A surface made largely of alanine, glycine and proline offers a binder few large side chains to grip. The site considered here, on a DUF3168 domain-containing protein from Streptosporangiaceae, poses this problem across a helical face and an adjoining loop, with some isoleucines and charged residues among the smaller ones. All structures and outcomes below are predictions from a structural model, plausible but not verified by experiment.

The target sequence is: MSHIADADPIPAAIAHLSADPELTAKLGGPGRVGAAHRPPYPRLRVRPAVGGTEDLRTHRVGVPLRLEALDSLERPVGEERLKRIIHLALAVLAALPEIPLEPGEPIITEVTSSGGGPVPEADGRLRWIGNALIAAHPG

The starting binder, a nanobody, is: QLQLVESGGGLVQAGGSMRLSCAASGSSISIWMGWHRQAPGKQRELVAAIGDGGTYYDDSVKGRFTISRDNTKNTVYLQMNSLKVEDTAVYYCARYDFTGGEIKQYWGQGTQVTVSS

The predicted pose of the binder on its target:
């Protein structure tokens, strides 16, 4: 039975970002993609952003994602590496509509994306922002 | 229950070689596996990792250590050459699973590698 909760593309997005070897190398190892803002750094934070859509009749969603390349206070990797992390991540997401689905994953029909820029954190660390909009429905 | 079993550690002279093995029990598919190390009084650090289509090495071991994987046995190896005293540490096998969009990290019990001068 289809349910709009089965349309959620965020777990699939995180799984594919986590698997990508070029992104993983730029992050400094596996296990660095998710919602958390904690070590190890650098890290890619992925969270839903405001302005998404849900059609409860058809179970179709448009999910805006905010991507943040987060840096270390103690051993920062610097702006260029953070920027590269975001560009690689956006490339991975842009390819999702063409990738064969895993059982239980939603059908991703479209991804549109844009880069952002550097944004300071309250503690002076720099982060790099990217944005993506993912259209999906249950598989 | 997932089990990671390291073997191959021990005492070796500087300049020597050693090979660590990590066998993962169970049938779970793992996209990334790797090795971390923790020297006394230091934080655990990633040494090397291997995934589908790629490897990663810390700069301190690049050129000296080689990670490899036998996909049919779900076993990961770390070949350590030109060992230095500063390589002395407990080495931990790690497995990273991303099923369901969450990161799950699994650790072995560790194996001691001691490099004497």
């Amino acid at each position: 039975m289809s349910h709009i909760a089965d349309a959620d593309p965020i777990p699939a997005a995180i799984a594919h970002l986590s698997a990508d070897p070029e992104l993983t190398a730029k992050l400094g190892g596996p296990g660095r993609v998710g919602a958390a803002h904690r070590p190890p750094y650098p890290r890619l934070r992925v969270r839903p952003a405001v302005g998404g859509t849900e059609d409860l009749r058809t179970h179709r969603v448009g999910v805006p994602l905010r991507l943040e390349a987060l840096d270390s206070l103690e051993r920062p990797v610097g702006e260029e590496r953070l920027k590269r992390i975001i560009h690689l991540a956006l490339a991975v997401l842009a390819a999702l509509p063409e990738i064969p689905l895993e059982p239980g994953e939603p059908i991703i029909t479209e991804v549109t994306s844009s880069g952002g820029g550097p944004v300071p954190e309250a503690d002076g660390r720099l982060r790099w922002i990217g944005n993506a909009l993912i259209a999906a429905h249950p598989g | 229950q997932l089990q990671l079993v390291e073997s191959g550690g021990g005492l070796v002279q500087a300049g020597g070689s050693m090979r660590l093995s990590c066998a993962a029990s169970g049938s779970s598919i793992s996209i990334w596996m790797g090795w971390h190390r923790q020297a006394p009084g230091k934080q655990r650090e990633l040494v090397a990792a291997i995934g589908d289509g790629g490897t990663y090495y810390d700069d301190s071991v690049k050129g000296r250590f080689t990670i490899s994987r036998d996909n049919t046995k779900n076993t990961v190896y770390l070949q350590m050459n030109s060992l230095k005293v500063e390589d002395t540490a407990v080495y931990y096998c790690a497995r990273y699973d991303f099923t369901g969009g969450e990161i799950k990290q699994y650790w072995g019990q560790g194996t001691q590698v001691t490099v004497s001068s």

Residues are numbered sequentially along each chain, not by an antibody scheme. Each mutant is made from and compared with the current lead, the best design up to that point.

The G101M mutant, in CDR3, scores level with the starting design, which remains the lead. Binder Gly101 only grazes target Pro11 and Ile14, whereas methionine lies against Ile10 and Ile14 and forms a main-chain hydrogen bond with Ala35. Elsewhere, binder Tyr96 gains contact with target Gly31 and binder Trp32 loses target Pro21, so gains and losses may cancel.

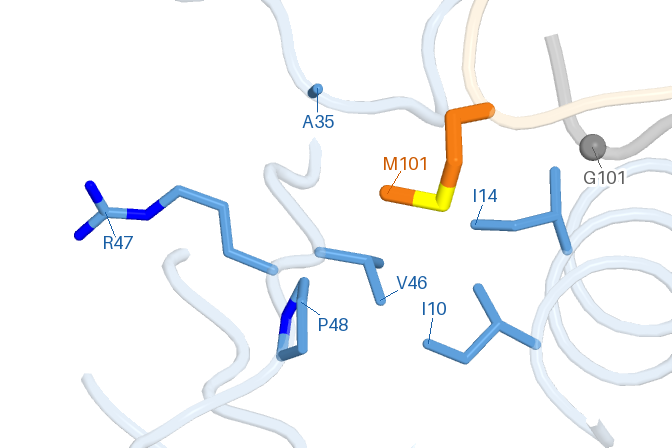
G101M near target Ile10, Ile14 and Ala35, with the old binder overlaid on the new pose, the old side chain gray, the new one orange and target residues blue. The close-ups each come from a single predicted structure, whose polar contacts are dashed; the text goes by what most predictions agree on, which may be fewer bonds.

Combining S28G in CDR1 with G101Y gives a mutant that scores far above the start and becomes the current lead. Binder position 28 has no lasting target contact in either form. Tyr101 covers target Ile10, Pro11 and Ile14 and hydrogen bonds to Asp8. Binder Tyr56 gains target Ala25, binder Phe98 shifts from target Ser18 to Pro11 and Ile14, and binder Ile103 releases target Val33. A ring with a polar tip suits a nonpolar patch bordered by aspartate, although the tyrosine's contribution is not separated from that of S28G.

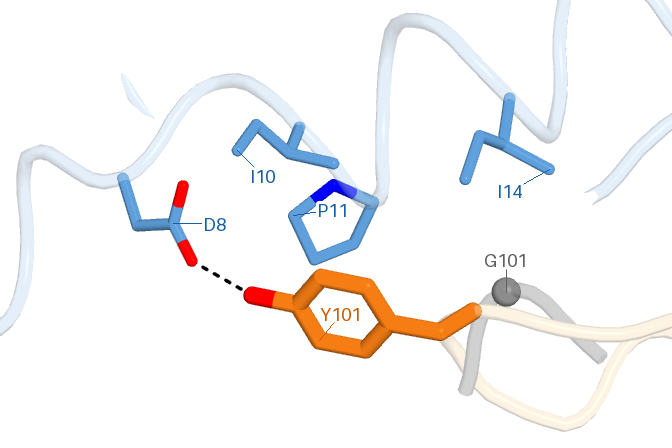
G101Y beside target Asp8, Ile10, Pro11 and Ile14, with the old binder overlaid on the new pose.

With E102K in CDR3, the design scores far below the current lead. Binder Glu102 hydrogen bonds to the backbone of target Ala35 and Ala36, while the lysine mutant cannot be placed reliably on the target. Lysine cannot accept hydrogen bonds as a carboxylate does, and its positive charge is probably unwelcome near target Arg38 and Arg43.

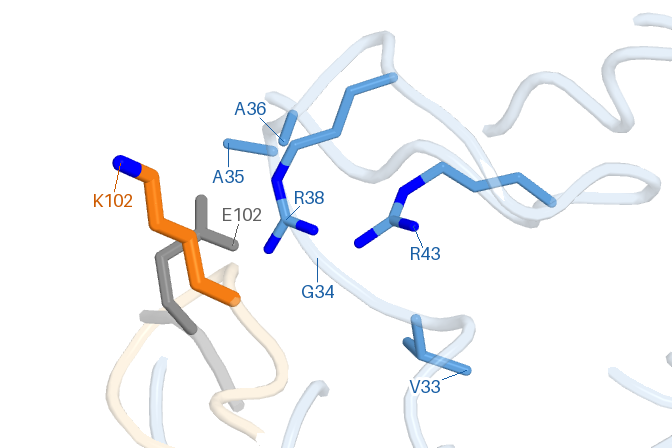
E102K overlaid on the earlier pose, near target Ala35, Ala36, Arg38 and Arg43.

The mutant carrying W32Q in CDR1 and G100D in CDR3 also scores far below the lead, and its position is uncertain. Binder Trp32 spans target Pro21, Thr24 and Pro30 and hydrogen bonds to the Ser18 backbone, while binder Gly100 merely brushes target Pro11 and Ile14. Glutamine lacks the broad indole face and aspartate brings charge near a nonpolar patch, so either change could be responsible.

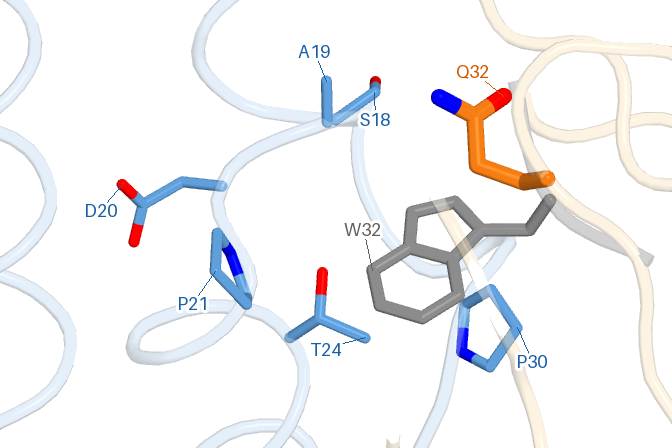
W32Q overlaid on the earlier pose, among target Ser18, Pro21, Thr24 and Pro30.

G100L, made alone, scores far below the current lead. The glycine's light contact with target Pro11 and Ile14 gives way to a complex with no well-defined arrangement. Since leucine is chemically compatible with those residues, the likelier difficulty is that CDR3 needs the small size or backbone freedom of glycine here.

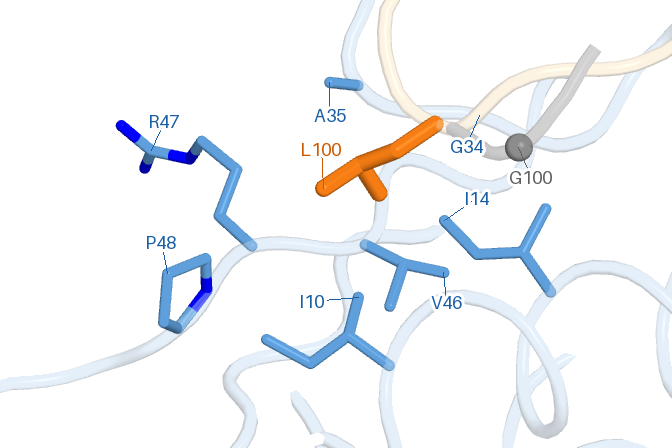
G100L overlaid on the earlier pose, near target Ile10, Ile14, Gly34 and Ala35.

Together, W32I and the CDR3 change F98M score far below the lead. No dependable binding mode remains once both rings are gone, that of binder Trp32 from target Pro21, Thr24 and Pro30, and that of binder Phe98 from target Pro11, Ile14 and Ala15. Both replacements are nonpolar, which suggests that hydrophobicity alone is insufficient at one or both positions. Isoleucine also lacks the indole's hydrogen bond donor.

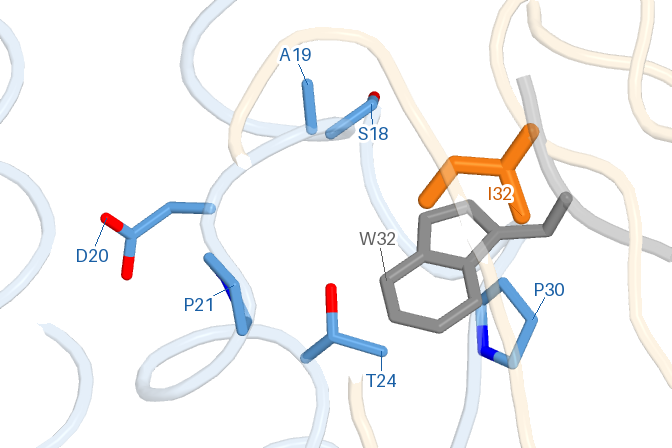
W32I with target Ser18, Pro21, Thr24 and Pro30.

In CDR2, the G54S mutant scores far below the current lead. Serine rests against target Pro21, which glycine scarcely reaches, and binder Phe98 loses its contact with target Ile14. These small differences do not account for so large a drop.

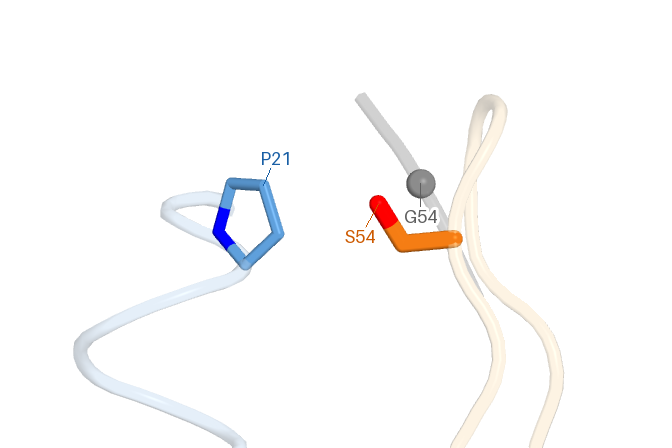
G54S next to target Pro21.

Pairing G53I in CDR2 with Y96V in CDR3 yields a mutant that scores far below the lead and has no clear placement. In the lead, binder Gly53 sits at the edge of target Pro21, and binder Tyr96 lies over target Pro30 and Gly31. Valine may be too short to reach that loop, or isoleucine may strain CDR2; the pair cannot distinguish these possibilities.

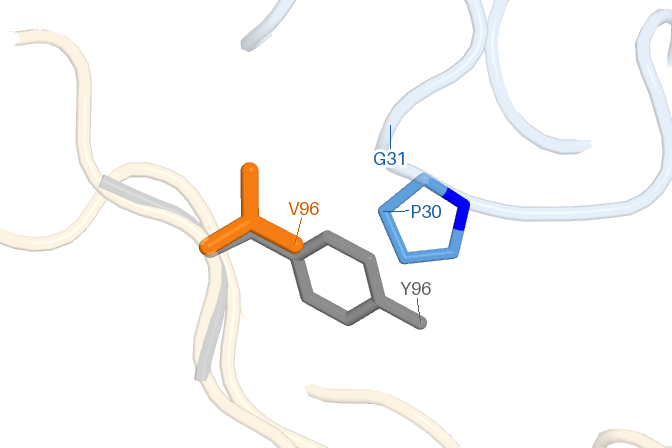
Y96V overlaid on the earlier pose, beside target Pro30 and Gly31.

The mutant with G54Y and F98V scores below the current lead. Binder Tyr54 settles against target Pro21, while binder Trp32 loses contact with that proline. Binder Val98 keeps target Ala15 but no longer reaches Pro11 or Ile14. Either loss could contribute. The penalty is smaller than for G54S alone, so bulk at position 54 is unlikely to explain the serine result.

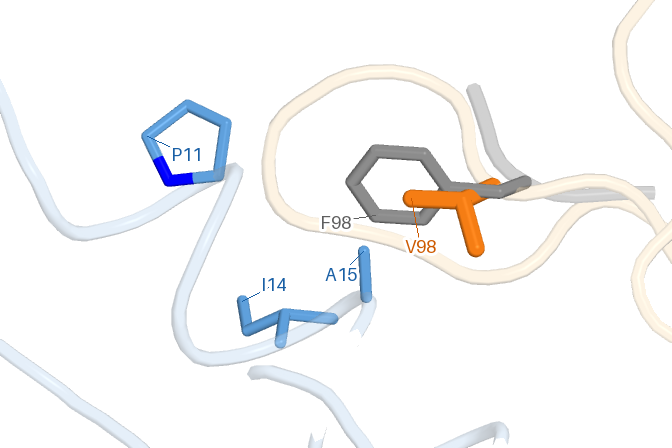
F98V facing target Pro11, Ile14 and Ala15.

A single CDR2 change, Y56E, scores far below the lead. Binder Tyr56 leans on target Ala25 and Gly28, and with glutamate there the model finds no convincing complex. A flat ring can cover such small residues closely, whereas a carboxylate would probably shed water with no positive partner to compensate.

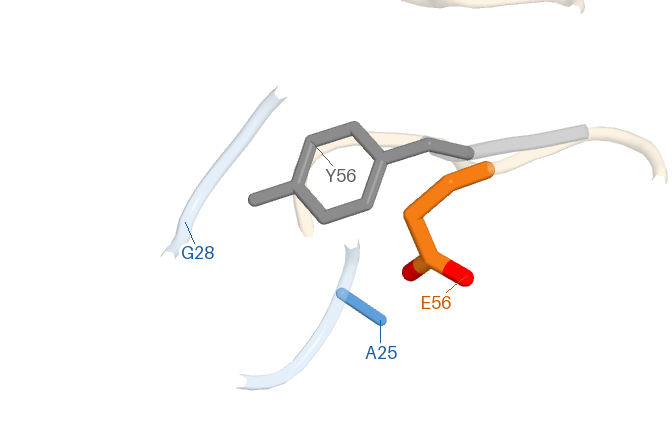
Y56E overlaid on the earlier pose, by target Ala25 and Gly28.

When Y96G accompanies Y101T, the mutant scores far below the current lead, and its orientation is unresolved. Glycine removes the binder ring that covers target Pro30 and Gly31. Threonine keeps a hydroxyl but is probably too short to reach target Asp8 while covering Ile10, Pro11 and Ile14. Separate parts of the interface are affected at once, so the cost cannot be divided between them.

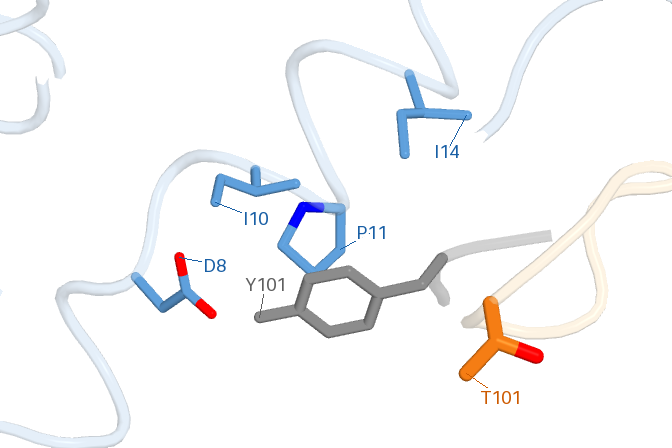
Y101T with target Asp8, Ile10, Pro11 and Ile14.

Y96A with F98W likewise scores far below the lead, leaving no trustworthy structure from which to read new contacts. Alanine offers little surface to target Pro30 and Gly31, and tryptophan may crowd the target helix at Pro11, Ile14 and Ala15. Each mutant lacking binder Tyr96 fares badly, which suggests that the ring matters, but each also carries a second change.

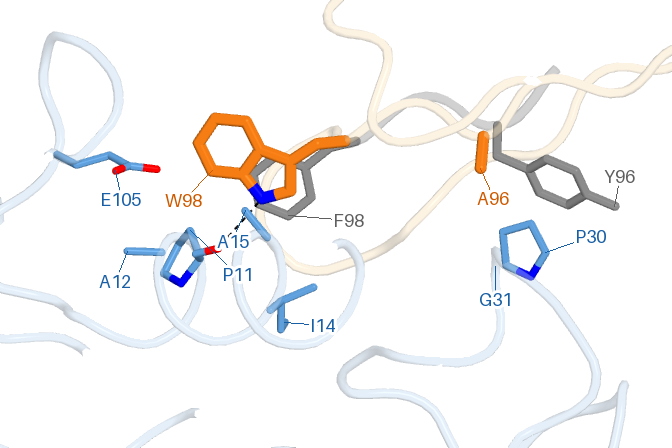
F98W and Y96A with target Pro11, Ile14, Ala15, Pro30 and Gly31.

The mutant combining S30V in CDR1 and Q105T in CDR3 scores far above the current lead, and both changes are carried forward. Neither position holds a stable contact with the target before or after. However, binder Tyr101 gains a main-chain hydrogen bond with target Ala35, and binder Glu102 gains salt bridges with target Arg38 and Arg43. One or both changes may act indirectly by adjusting how CDR3 sits against the target loop.

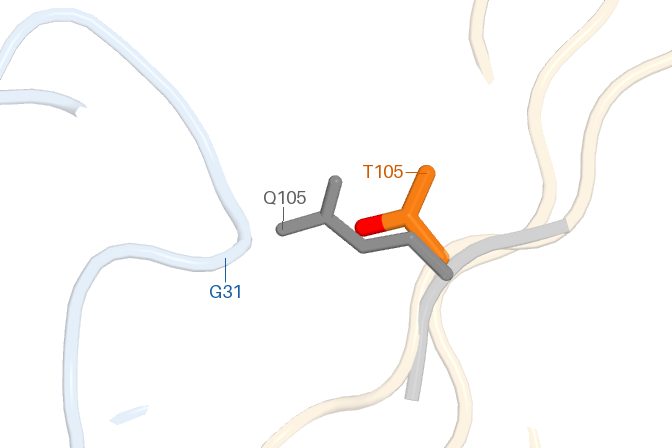
Q105T shown with target Gly31.

K104E, in CDR3, scores above this lead and replaces it. Binder Lys104 has no persistent partner on the target, whereas glutamate forms a salt bridge with target Arg38. The reversal puts an opposite charge beside the arginine in place of a like one, which plausibly explains the gain in predicted binding.

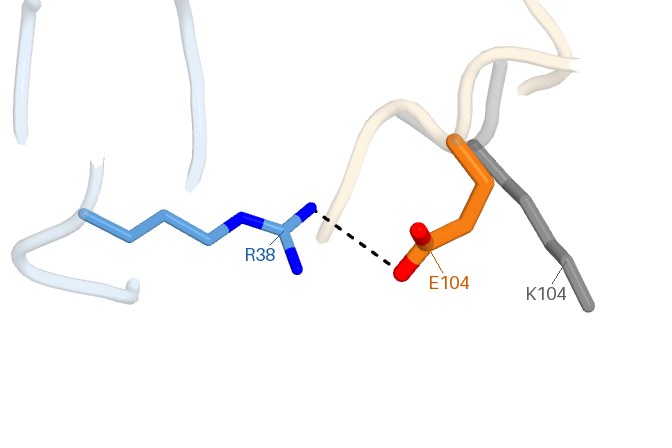
K104E beside target Arg38.

The I103L mutant scores on a par with the current lead, so isoleucine stays. Either binder residue contacts target Ser18 and Gly31 and hydrogen bonds through its backbone to Arg38, although the mutant loses the contact between binder Ile31 and target Ser18. Position 103 appears to accept either branching pattern in an aliphatic side chain of this size.

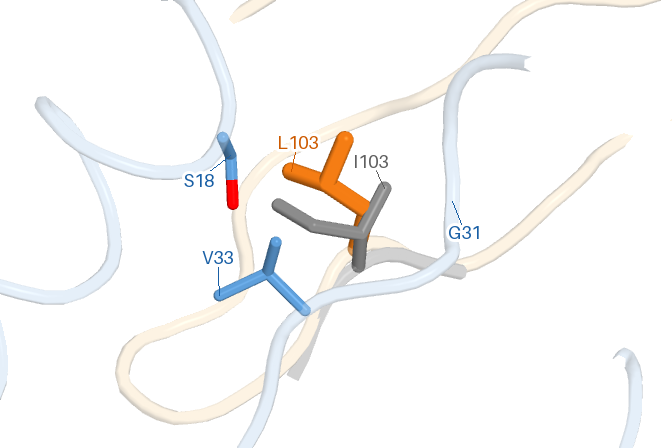
I103L among target Ser18, Gly31 and Val33.

Introducing Y101K and E102W together, the next mutant scores far below the lead. Binder Lys101 only skims target Pro11, giving up the tyrosine's nonpolar contacts and its hydrogen bonds to Asp8 and Ala35. Binder Trp102 keeps none of the glutamate's interactions with target Gly34, Ala35, Ala36, Arg38 and Arg43. The losses spread, as binder Phe98 leaves target Ile14 and binder Ile103 loses target Gly31 and Arg38. This pattern suggests that neighboring CDR3 residues help hold one another in place.

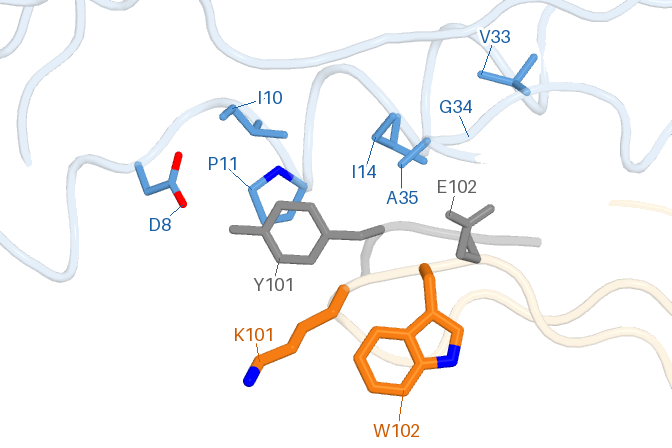
Y101K and E102W near target Asp8, Ile10, Pro11, Ile14, Gly34 and Ala35.

With I31T in CDR1 and F98Q, the design scores about even with the current lead, which is retained. Binder Thr31 gives up the isoleucine's contacts with target Ser18 and Ala19. Binder Gln98 keeps target Ala15 and exchanges nonpolar contact with Pro11 and Ile14 for a hydrogen bond to the Pro11 backbone, while binder Ile103 gains target Ile14. The new interactions may offset the lost ones, and an aromatic ring at position 98 is dispensable in this combination.

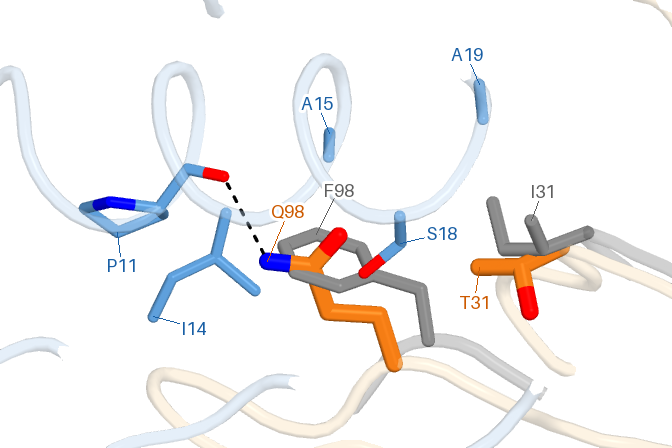
F98Q and I31T along target Pro11, Ile14, Ala15, Ser18 and Ala19.

The best design overall carries S28G, S30V, G101Y, K104E and Q105T. It scores far above the start, and its interface is predicted with confidence.

Its sequence is: QLQLVESGGGLVQAGGSMRLSCAASGSGIVIWMGWHRQAPGKQRELVAAIGDGGTYYDDSVKGRFTISRDNTKNTVYLQMNSLKVEDTAVYYCARYDFTGYEIETYWGQGTQVTVSS

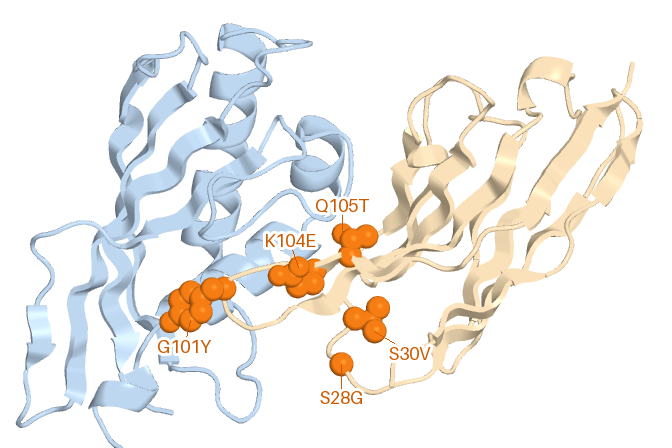
The whole final complex, with the target pale blue, the binder pale orange and side chains that differ from the start as orange spheres.

Against this target, the predictions favor broad aromatic side chains laid over small residues and nonpolar patches. Binder Tyr101 covers target Ile10, Pro11 and Ile14 while reaching Asp8. Binder Trp32, Tyr56 and Tyr96 cover the target stretch from Pro21 to Gly31, although among these only Tyr56 is tested alone. Near target Arg38 and Arg43 the preference is for acids, with binder Glu102 engaging both arginines and the loop backbone, and binder Glu104 pairing with Arg38. There is more latitude at binder position 103, which takes isoleucine or leucine, and at 98, where glutamine can replace phenylalanine when accompanied by I31T. Binder Val30 and Thr105 are favored as a pair despite having no lasting target contact.

The predictions argue against replacing binder Gly54 or Gly100, placing a positive charge at 102 or 104, or putting an acid at 56. They also disfavor every tested combination that trades a ring at 32, 96 or 101 for a nonaromatic residue.